The starting design is an 85-residue minibinder that lays two of its strands against the repressor of the phase 1 flagellin gene from Salmonella abony. The structures and binding effects described here, however plausible, are computed rather than measured.

Target sequence: MECMAVNDISYGREAEIWPRDYSMLARRVQFLRFNDIPVRLVSNNARIIIGYIAKFNPRENLILASDKPKGNKRIEVKLESLAILEELSGNDAFNLSLVPTDEFNLQQYTPSRRDYFSICNKCYKQGVGIKIYMKYGQVLTGKTTGVNACQVGVRTSNGNHMQVMFDWVSRITSSDYAE

Starting design: SDDDLTEQNVPVDISKSKFEAGKKYKITVTFKVTDENGKEKIQEKEKTVTSTPDQREYEFGVLAPLKIGTIVTVRIAKYEVERLD

Predicted starting complex, target first:
């Protein structure tokens, strides 16, 4: 699937008009909600939110129940602010490495979502792991499980599956990550 | 309250450029854990390591409410790497 990121030089207007495709996310969300599998979400400002998916509006937001499946304590997460969705299917170990501030923002250029799609797809075909640097100073390493124009699925060494949104990625490299 | 906090093994990725291979270092990391109300807890953790060419991640025990119902931010406020030899 191709990335719909056009007008990379359009400051402010890109934030309002560039299309986002949440279809890949939607399929995982439906599975997770139906099976009462909890998730760990990371927002674009590094805020961590843990709960059960209660509702999903593919044009706007995810609603979490933060007490129990179908619970009444609700938290809204806007999709455009969502950086990572991690499925907590039996392992709740912290999967993301924190990076000291002087380690990120070293790139001389801003890669496009198409560039991220290309490297993720290449690594998937080659069976090579990837290392993903988030704009807010976290890093993850794992094997790709799928990719589209807007996101990549990643499985880390603890076995948990993540969806990583390209909008909040600053760099992706190949990795010698072992299986 | 404090009953919601558990010790989490939080990995920290520190650049190889901070280390000479085979040398001993004290790594001190100051963590900031911020809850949903903006209440901050500062935690200073340290460990002594001998640097190896492939070691990039160092785990620290951080008290944080990383469980169902949690809304939290975990960040590094500062860090120091001190050569011991």
């Amino acid at each position: 699937m191709e990335c719909m990121a056009v007008n990379d030089i359009s400051y402010g207007r890109e934030a309002e008009i560039w299309p986002r495709d949440y279809s890949m996310l939607a399929r995982r969300v439906q599975f997770l909600r139906f099976n009462d599998i909890p998730v760990r979400l990371v927002s674009n400002n590094a805020r961590i939110i843990i709960g059960y998916i209660a509702k999903f509006n593919p044009r706007e937001n995810l609603i979490l129940a933060s007490d129990k499946p179908k619970g009444n304590k609700r938290i809204e997460v806007k999709l455009e602010s969502l950086a990572i969705l991690e499925e907590l299917s039996g392992n709740d170990a912290f999967n993301l490495s924190l990076v000291p501030t002087d380690e990120f923002n070293l790139q001389q250029y801003t890669p496009s979502r198409r560039d991220y799609f290309s490297i993720c797809n290449k690594c998937y075909k080659q069976g090579v792991g990837i290392k993903i640097y988030m704009k807010y100073g976290q890093v993850l390493t794992g094997k790709t499980t799928g990719v589209n124009a807007c996101q990549v699925g990643v499985r880390t060494s603890n076995g948990n599956h993540m969806q990583v949104m390209f909008d909040w990625v600053s760099r992706i490299t190949s990795s010698d990550y072992a299986e | 309250s404090d009953d919601d906090l558990t010790e989490q093994n939080v990995p920290v990725d520190i650049s190889k450029s901070k280390f000479e291979a085979g040398k001993k270092y004290k790594i001190t990391v100051t963590f900031k854990v911020t809850d949903e109300n903006g209440k901050e807890k500062i935690q200073e953790k340290e460990k002594t390591v001998t640097s190896t060419p492939d070691q990039r991640e160092y785990e620290f025990g951080v008290l944080a409410p990383l469980k169902i119902g949690t809304i939290v931010t975990v960040r590094i406020a500062k860090y120091e790497v001190e050569r011991l030899d």

On binder strand 1, P11 and D13 form backbone hydrogen bonds with target L98, and D13 makes a salt bridge to target K131. On strand 5, G69, T70 and V72 pair with the target strand carrying I48 and I50, while I76 and Y79 rest against target P100.

Round 1 tests V72Y, at a valine whose backbone pairs with target I48. Introducing it into the binder decreases the predicted affinity. The tyrosine keeps the pairing and lies against I48, but binder L66 loses its contact with that residue, which suggests that the ring displaces existing packing.

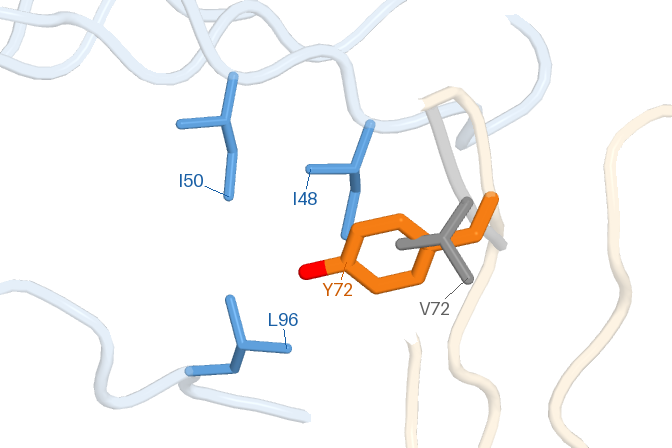
V72Y beside target I48, I50 and L96, with the old side chain gray, the new one orange and target residues blue. Only one of the repeated predictions is pictured each time, with dashes for its possible hydrogen bonds; a bond that most other predictions lack is treated as absent in the text.

Round 2 makes I71E, where the isoleucine rests on target R47, I49 and I75. Relative to the parent, the best design so far, the modelled association is about the same, and the mutation is not kept. Glutamate still touches I49 and I75 and forms a salt bridge with R47, which may just repay the cost of partly burying a charge.

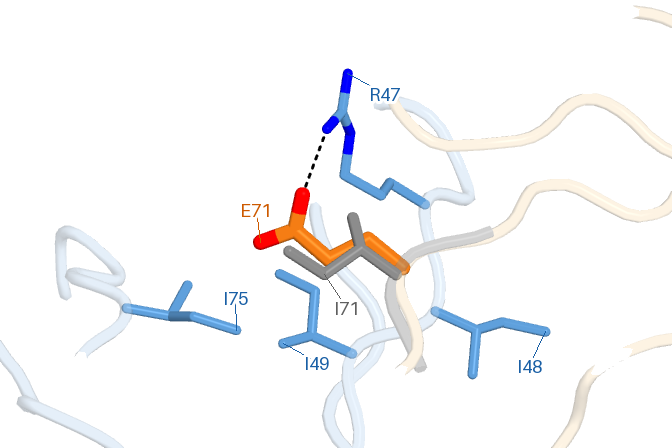
I71E with target R47, I48, I49 and I75.

Round 3 combines T50D, T70S, R75T and Y79K. Binder T50 has no steady partner, T70 pairs with target I50, R75 bonds to the backbone of target N45, and Y79 covers target P100. When evaluated, the set badly hurts predicted binding. No reliable pose emerges, so lost aromatic packing is only one possible cause.

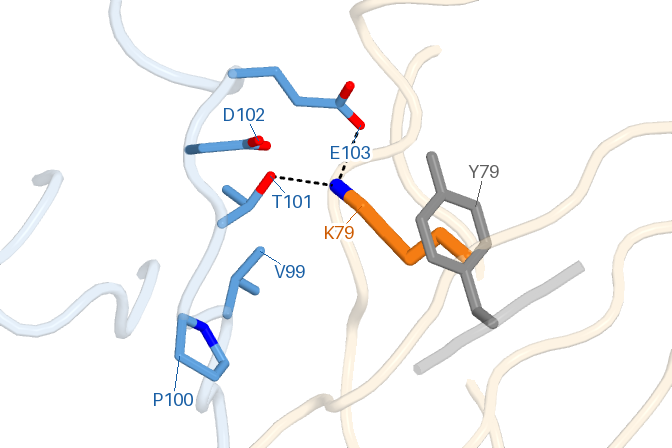
Y79K with target residues V99 to E103.

Round 4 brings together N9L, E57S, R75S and Y79R, at residues that respectively graze target F94, bond to S97, bond to N45 and cover P100. The computed verdict is strongly destabilizing for binding. The binder cannot be placed with confidence, and the overlap with the previous round casts suspicion on its positions 75 and 79 without isolating either.

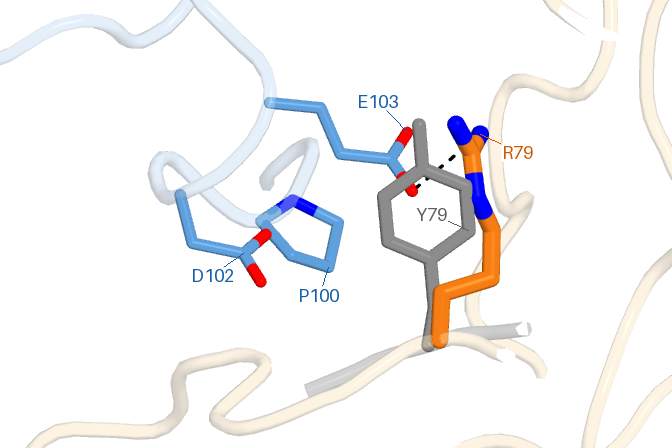
Y79R with target P100, D102 and E103.

Round 5 pairs S15Q with G69K. The serine lightly touches target E103, and the glycine backbone bonds to target I50 and S66. After these mutations, the binder is expected to bind far more loosely. There is no dependable pose to inspect, but a lysine may not fit where glycine lets the backbones approach closely.

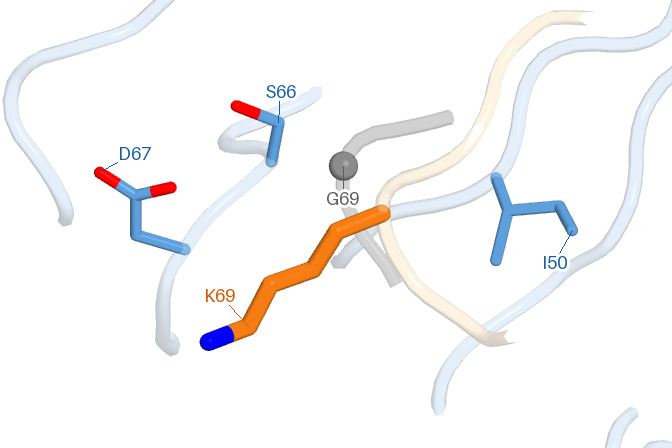
G69K with target I50, S66 and D67.

Round 6 tries T73E, replacing a threonine that sits against target A46. Introducing it lowers the predicted affinity. The glutamate only brushes target N45 and A46, and binder G69 loses its bond to target S66. A long, charged side chain probably covers the small alanine less well than threonine does.

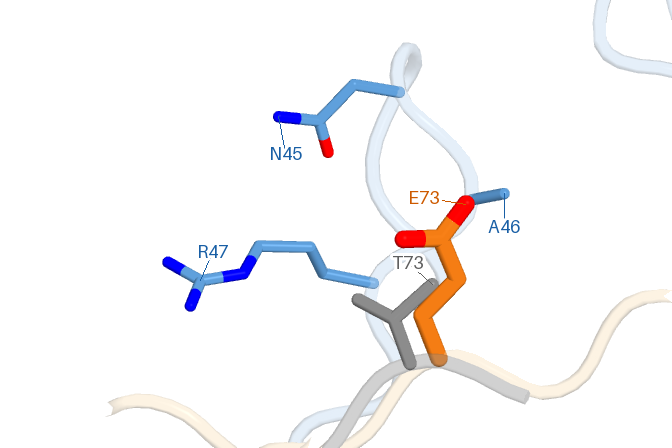
T73E with target N45, A46 and R47.

Round 7 makes D13E, lengthening the residue that pairs with target L98 and bridges to K131. Relative to the parent, it strengthens the modelled association, and this design becomes the new parent. Both interactions persist, and binder T70 now packs against target I50. The extra methylene may let the carboxylate reach K131 with less strain.

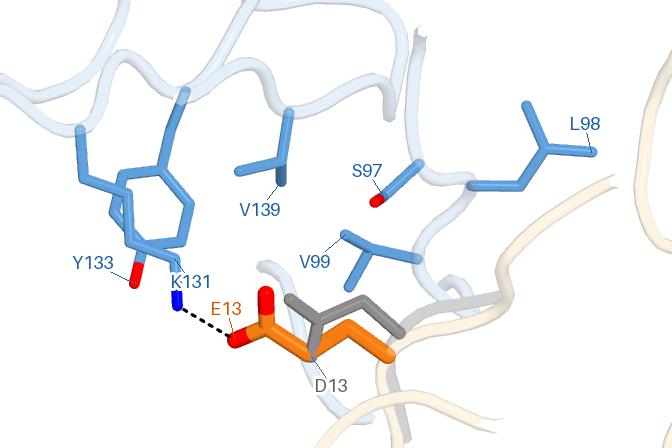
D13E with target L98, V99, K131 and Y133.

Round 8 places I68P in a binder loop, where isoleucine contacts target P38, G51, Y52 and D67. On evaluation, it hurts predicted binding. Proline retains only Y52 and D67, the pose shifts, and binder P11 loses its backbone bond to target L98. A smaller, stiffer residue here seems to disturb even the other paired strand.

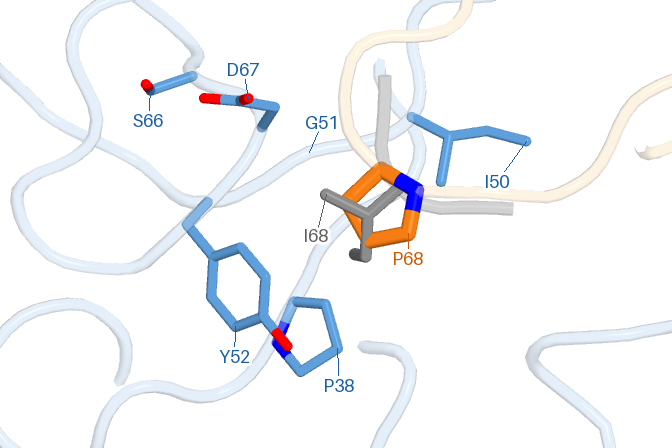
I68P with target P38, G51, Y52 and D67.

Round 9 joins I71Y and T73N, changing the isoleucine over target R47, I49 and I75 and the threonine over A46. The pair is predicted to be strongly destabilizing for binding. No trustworthy pose remains, so crowding by the tyrosine is conjecture and cannot be separated from the effect of the asparagine.

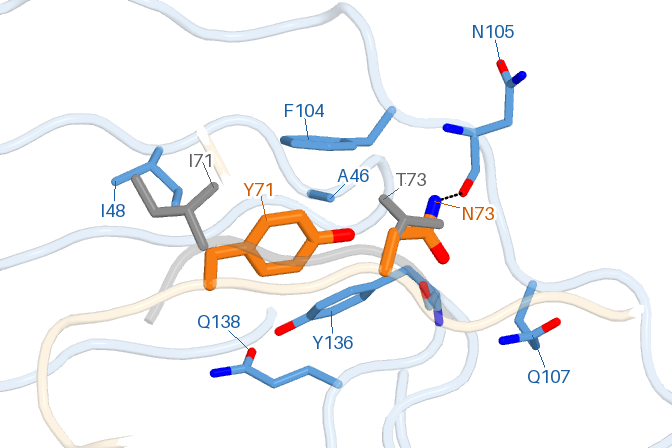
I71Y and T73N, with the old binder laid onto the new pose, near target A46, I48, F104 and Y136.

Round 10 comprises S15P, T48I, E57D and G61T. Binder S15 grazes target E103 and E57 bonds to target S97, while the other two have no lasting contact. After these mutations, the binder is expected to bind slightly more loosely. The proline packs against E103 and the aspartate keeps the S97 bond, but binder V12, L66 and I68 lose contact with target P100, F94 and P38, respectively, which may outweigh the gains.

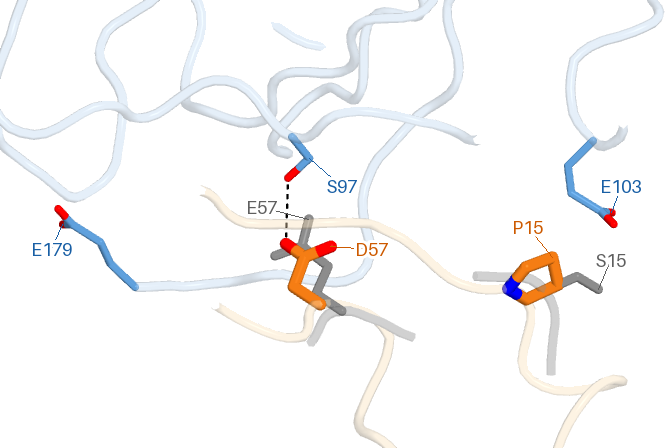
E57D and S15P with target S97, E103 and E179.

Round 11 applies E13V, E36Q, I71E and I76M. In the parent, E13 bridges to target K131, E36 and I71 lie by target R47, and I76 rests on target L98 and P100. Introducing the set sharply decreases the predicted affinity. The valine keeps its backbone pairing and touches target V139, and the methionine adds contacts with target V99 and T101, but the K131 salt bridge disappears. That loss is a plausible cause, though it is not tested alone.

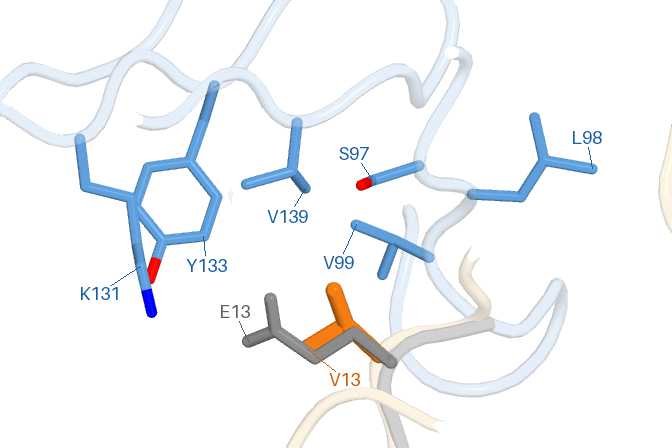
E13V with target L98, K131, Y133 and V139.

Round 12 combines E57T, I71V, R75L and Y79I. The old residues meet target S97, the patch around I49, N45, and the stretch from P100 to E103, respectively. Relative to the parent, the modelled association is much weaker. The leucine finds target F104, but the hydrogen bonds to target S97, N45 and E103 go, and the valine falls short of target I75. These losses probably add up.

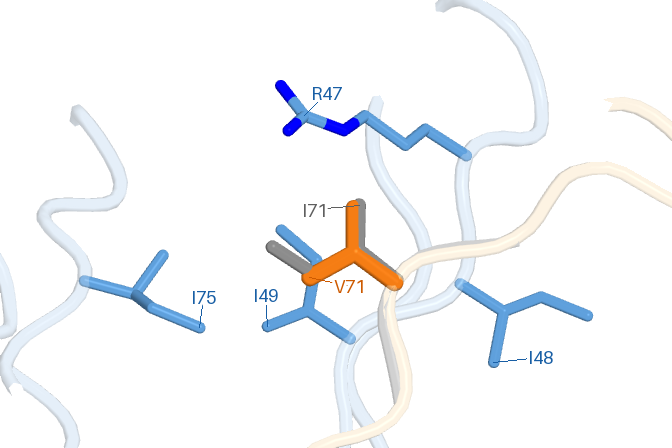
I71V with target R47, I48, I49 and I75.

Round 13 returns to V72Y, opposite target I48, now in the parent carrying E13. Evaluated here, it greatly hurts predicted binding. The ring lies on target I48 and I50, while binder L66 loses both of them and target F94. As before, the tyrosine appears to compete with the neighbouring loop for the same surface.

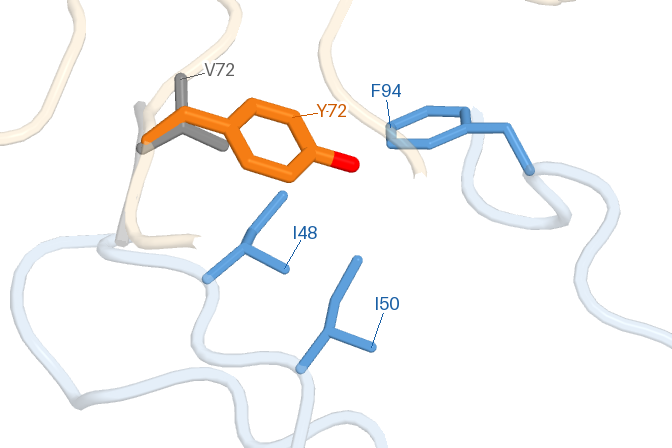
V72Y with target I48, I50 and F94.

Round 14 makes P11T, K67G, I71E and V72Y. The proline touches target F94 and S97 and pairs with L98, the lysine skims target I50, and the other two lie along target R47 to I49. The computed verdict is stabilizing for binding, and all four mutations pass into the new parent.

Binder T11 adds backbone pairing with target L96, E71 bridges to target R47, and E13 gains contacts with target V99 and Y133. Unlike proline, threonine has an amide hydrogen to donate, which plausibly extends the shared sheet. Glycine may also help the binder loop accommodate the tyrosine, but no single mutation can be credited.

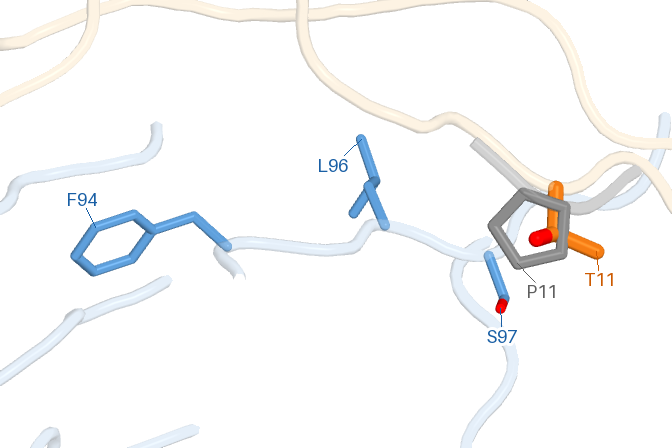
P11T with target F94, L96 and S97.

Round 15 tests I42L on binder strand 3, at a residue with no persistent target contact. After this mutation, the binder is expected to bind much as before, and the parent stays. Leucine also remains clear of the target, consistent with a conservative exchange away from the interface.

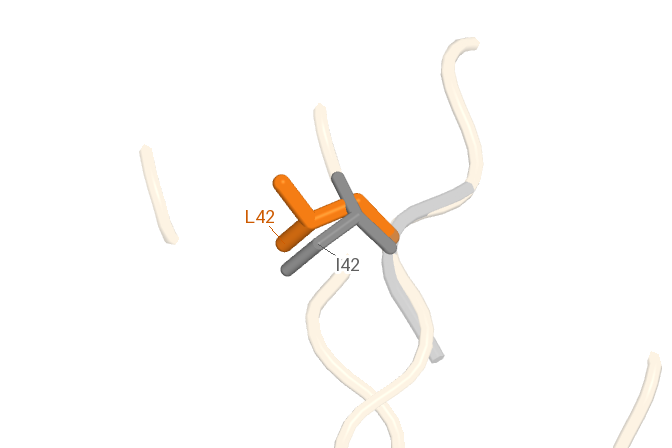
I42L, with no target residue near enough to be drawn.

Round 16 pairs I14L and E20V, two loop positions that do not steadily touch the target. Introducing them increases the predicted affinity, and both are kept. Binder L14 now reaches target P100, V20 stays out of contact, and binder R56 no longer sits near the like charge of target K131. Added packing and reduced repulsion could each contribute, although the mutations are not tested separately.

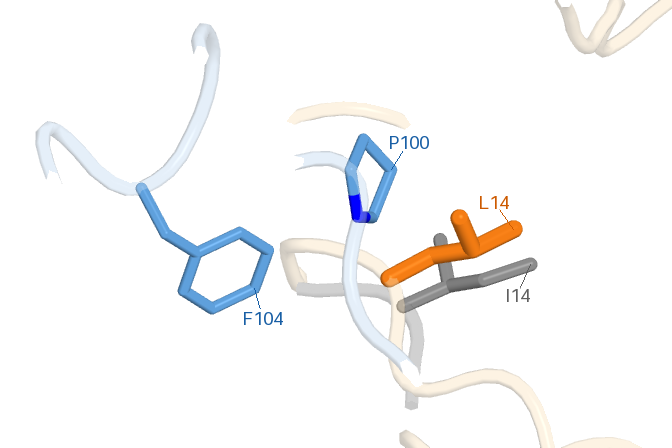
I14L with target P100 and F104.

This design is the best overall, carrying P11T, D13E, I14L, E20V, K67G, I71E and V72Y. It is predicted to bind far better than the starting design, and its interface is modelled with confidence.

Final design: SDDDLTEQNVTVELSKSKFVAGKKYKITVTFKVTDENGKEKIQEKEKTVTSTPDQREYEFGVLAPLGIGTEYTVRIAKYEVERLD

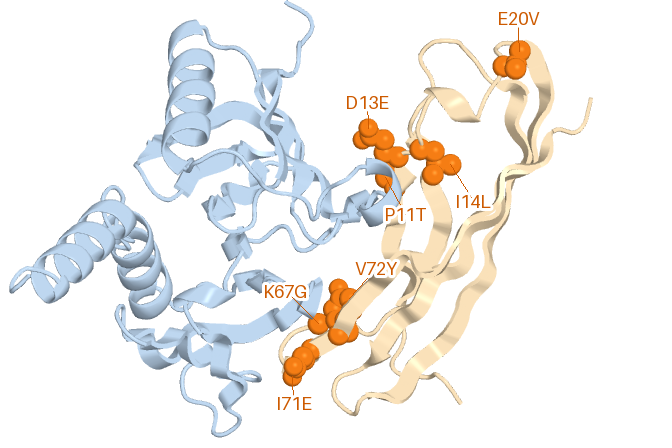
The final complex, with the target pale blue, the binder pale orange and side chains that differ from the start as orange spheres.

Against this target, the predictions favor backbone pairing along two edges: binder positions 9 to 13 with target L96 and L98, and positions 69 to 72 with target I48, I50 and S66. The clearest side-chain preference is glutamate at binder position 13, facing target K131. The favored design also keeps glycine at 69, isoleucine at 68 against target Y52 and P38, and a compact threonine at 73, and it surrounds target P100 with L14, I76 and Y79. Position 71 accepts isoleucine or glutamate beside target R47, while the support for threonine at 11 and leucine at 14 comes only from combinations.

The predictions disfavor proline at binder position 68, glutamate at 73, and tyrosine at 72 when introduced alone. They also argue for caution in removing the acid at 13, enlarging G69 or replacing R75 and Y79 together, since every combination that does so fares far worse.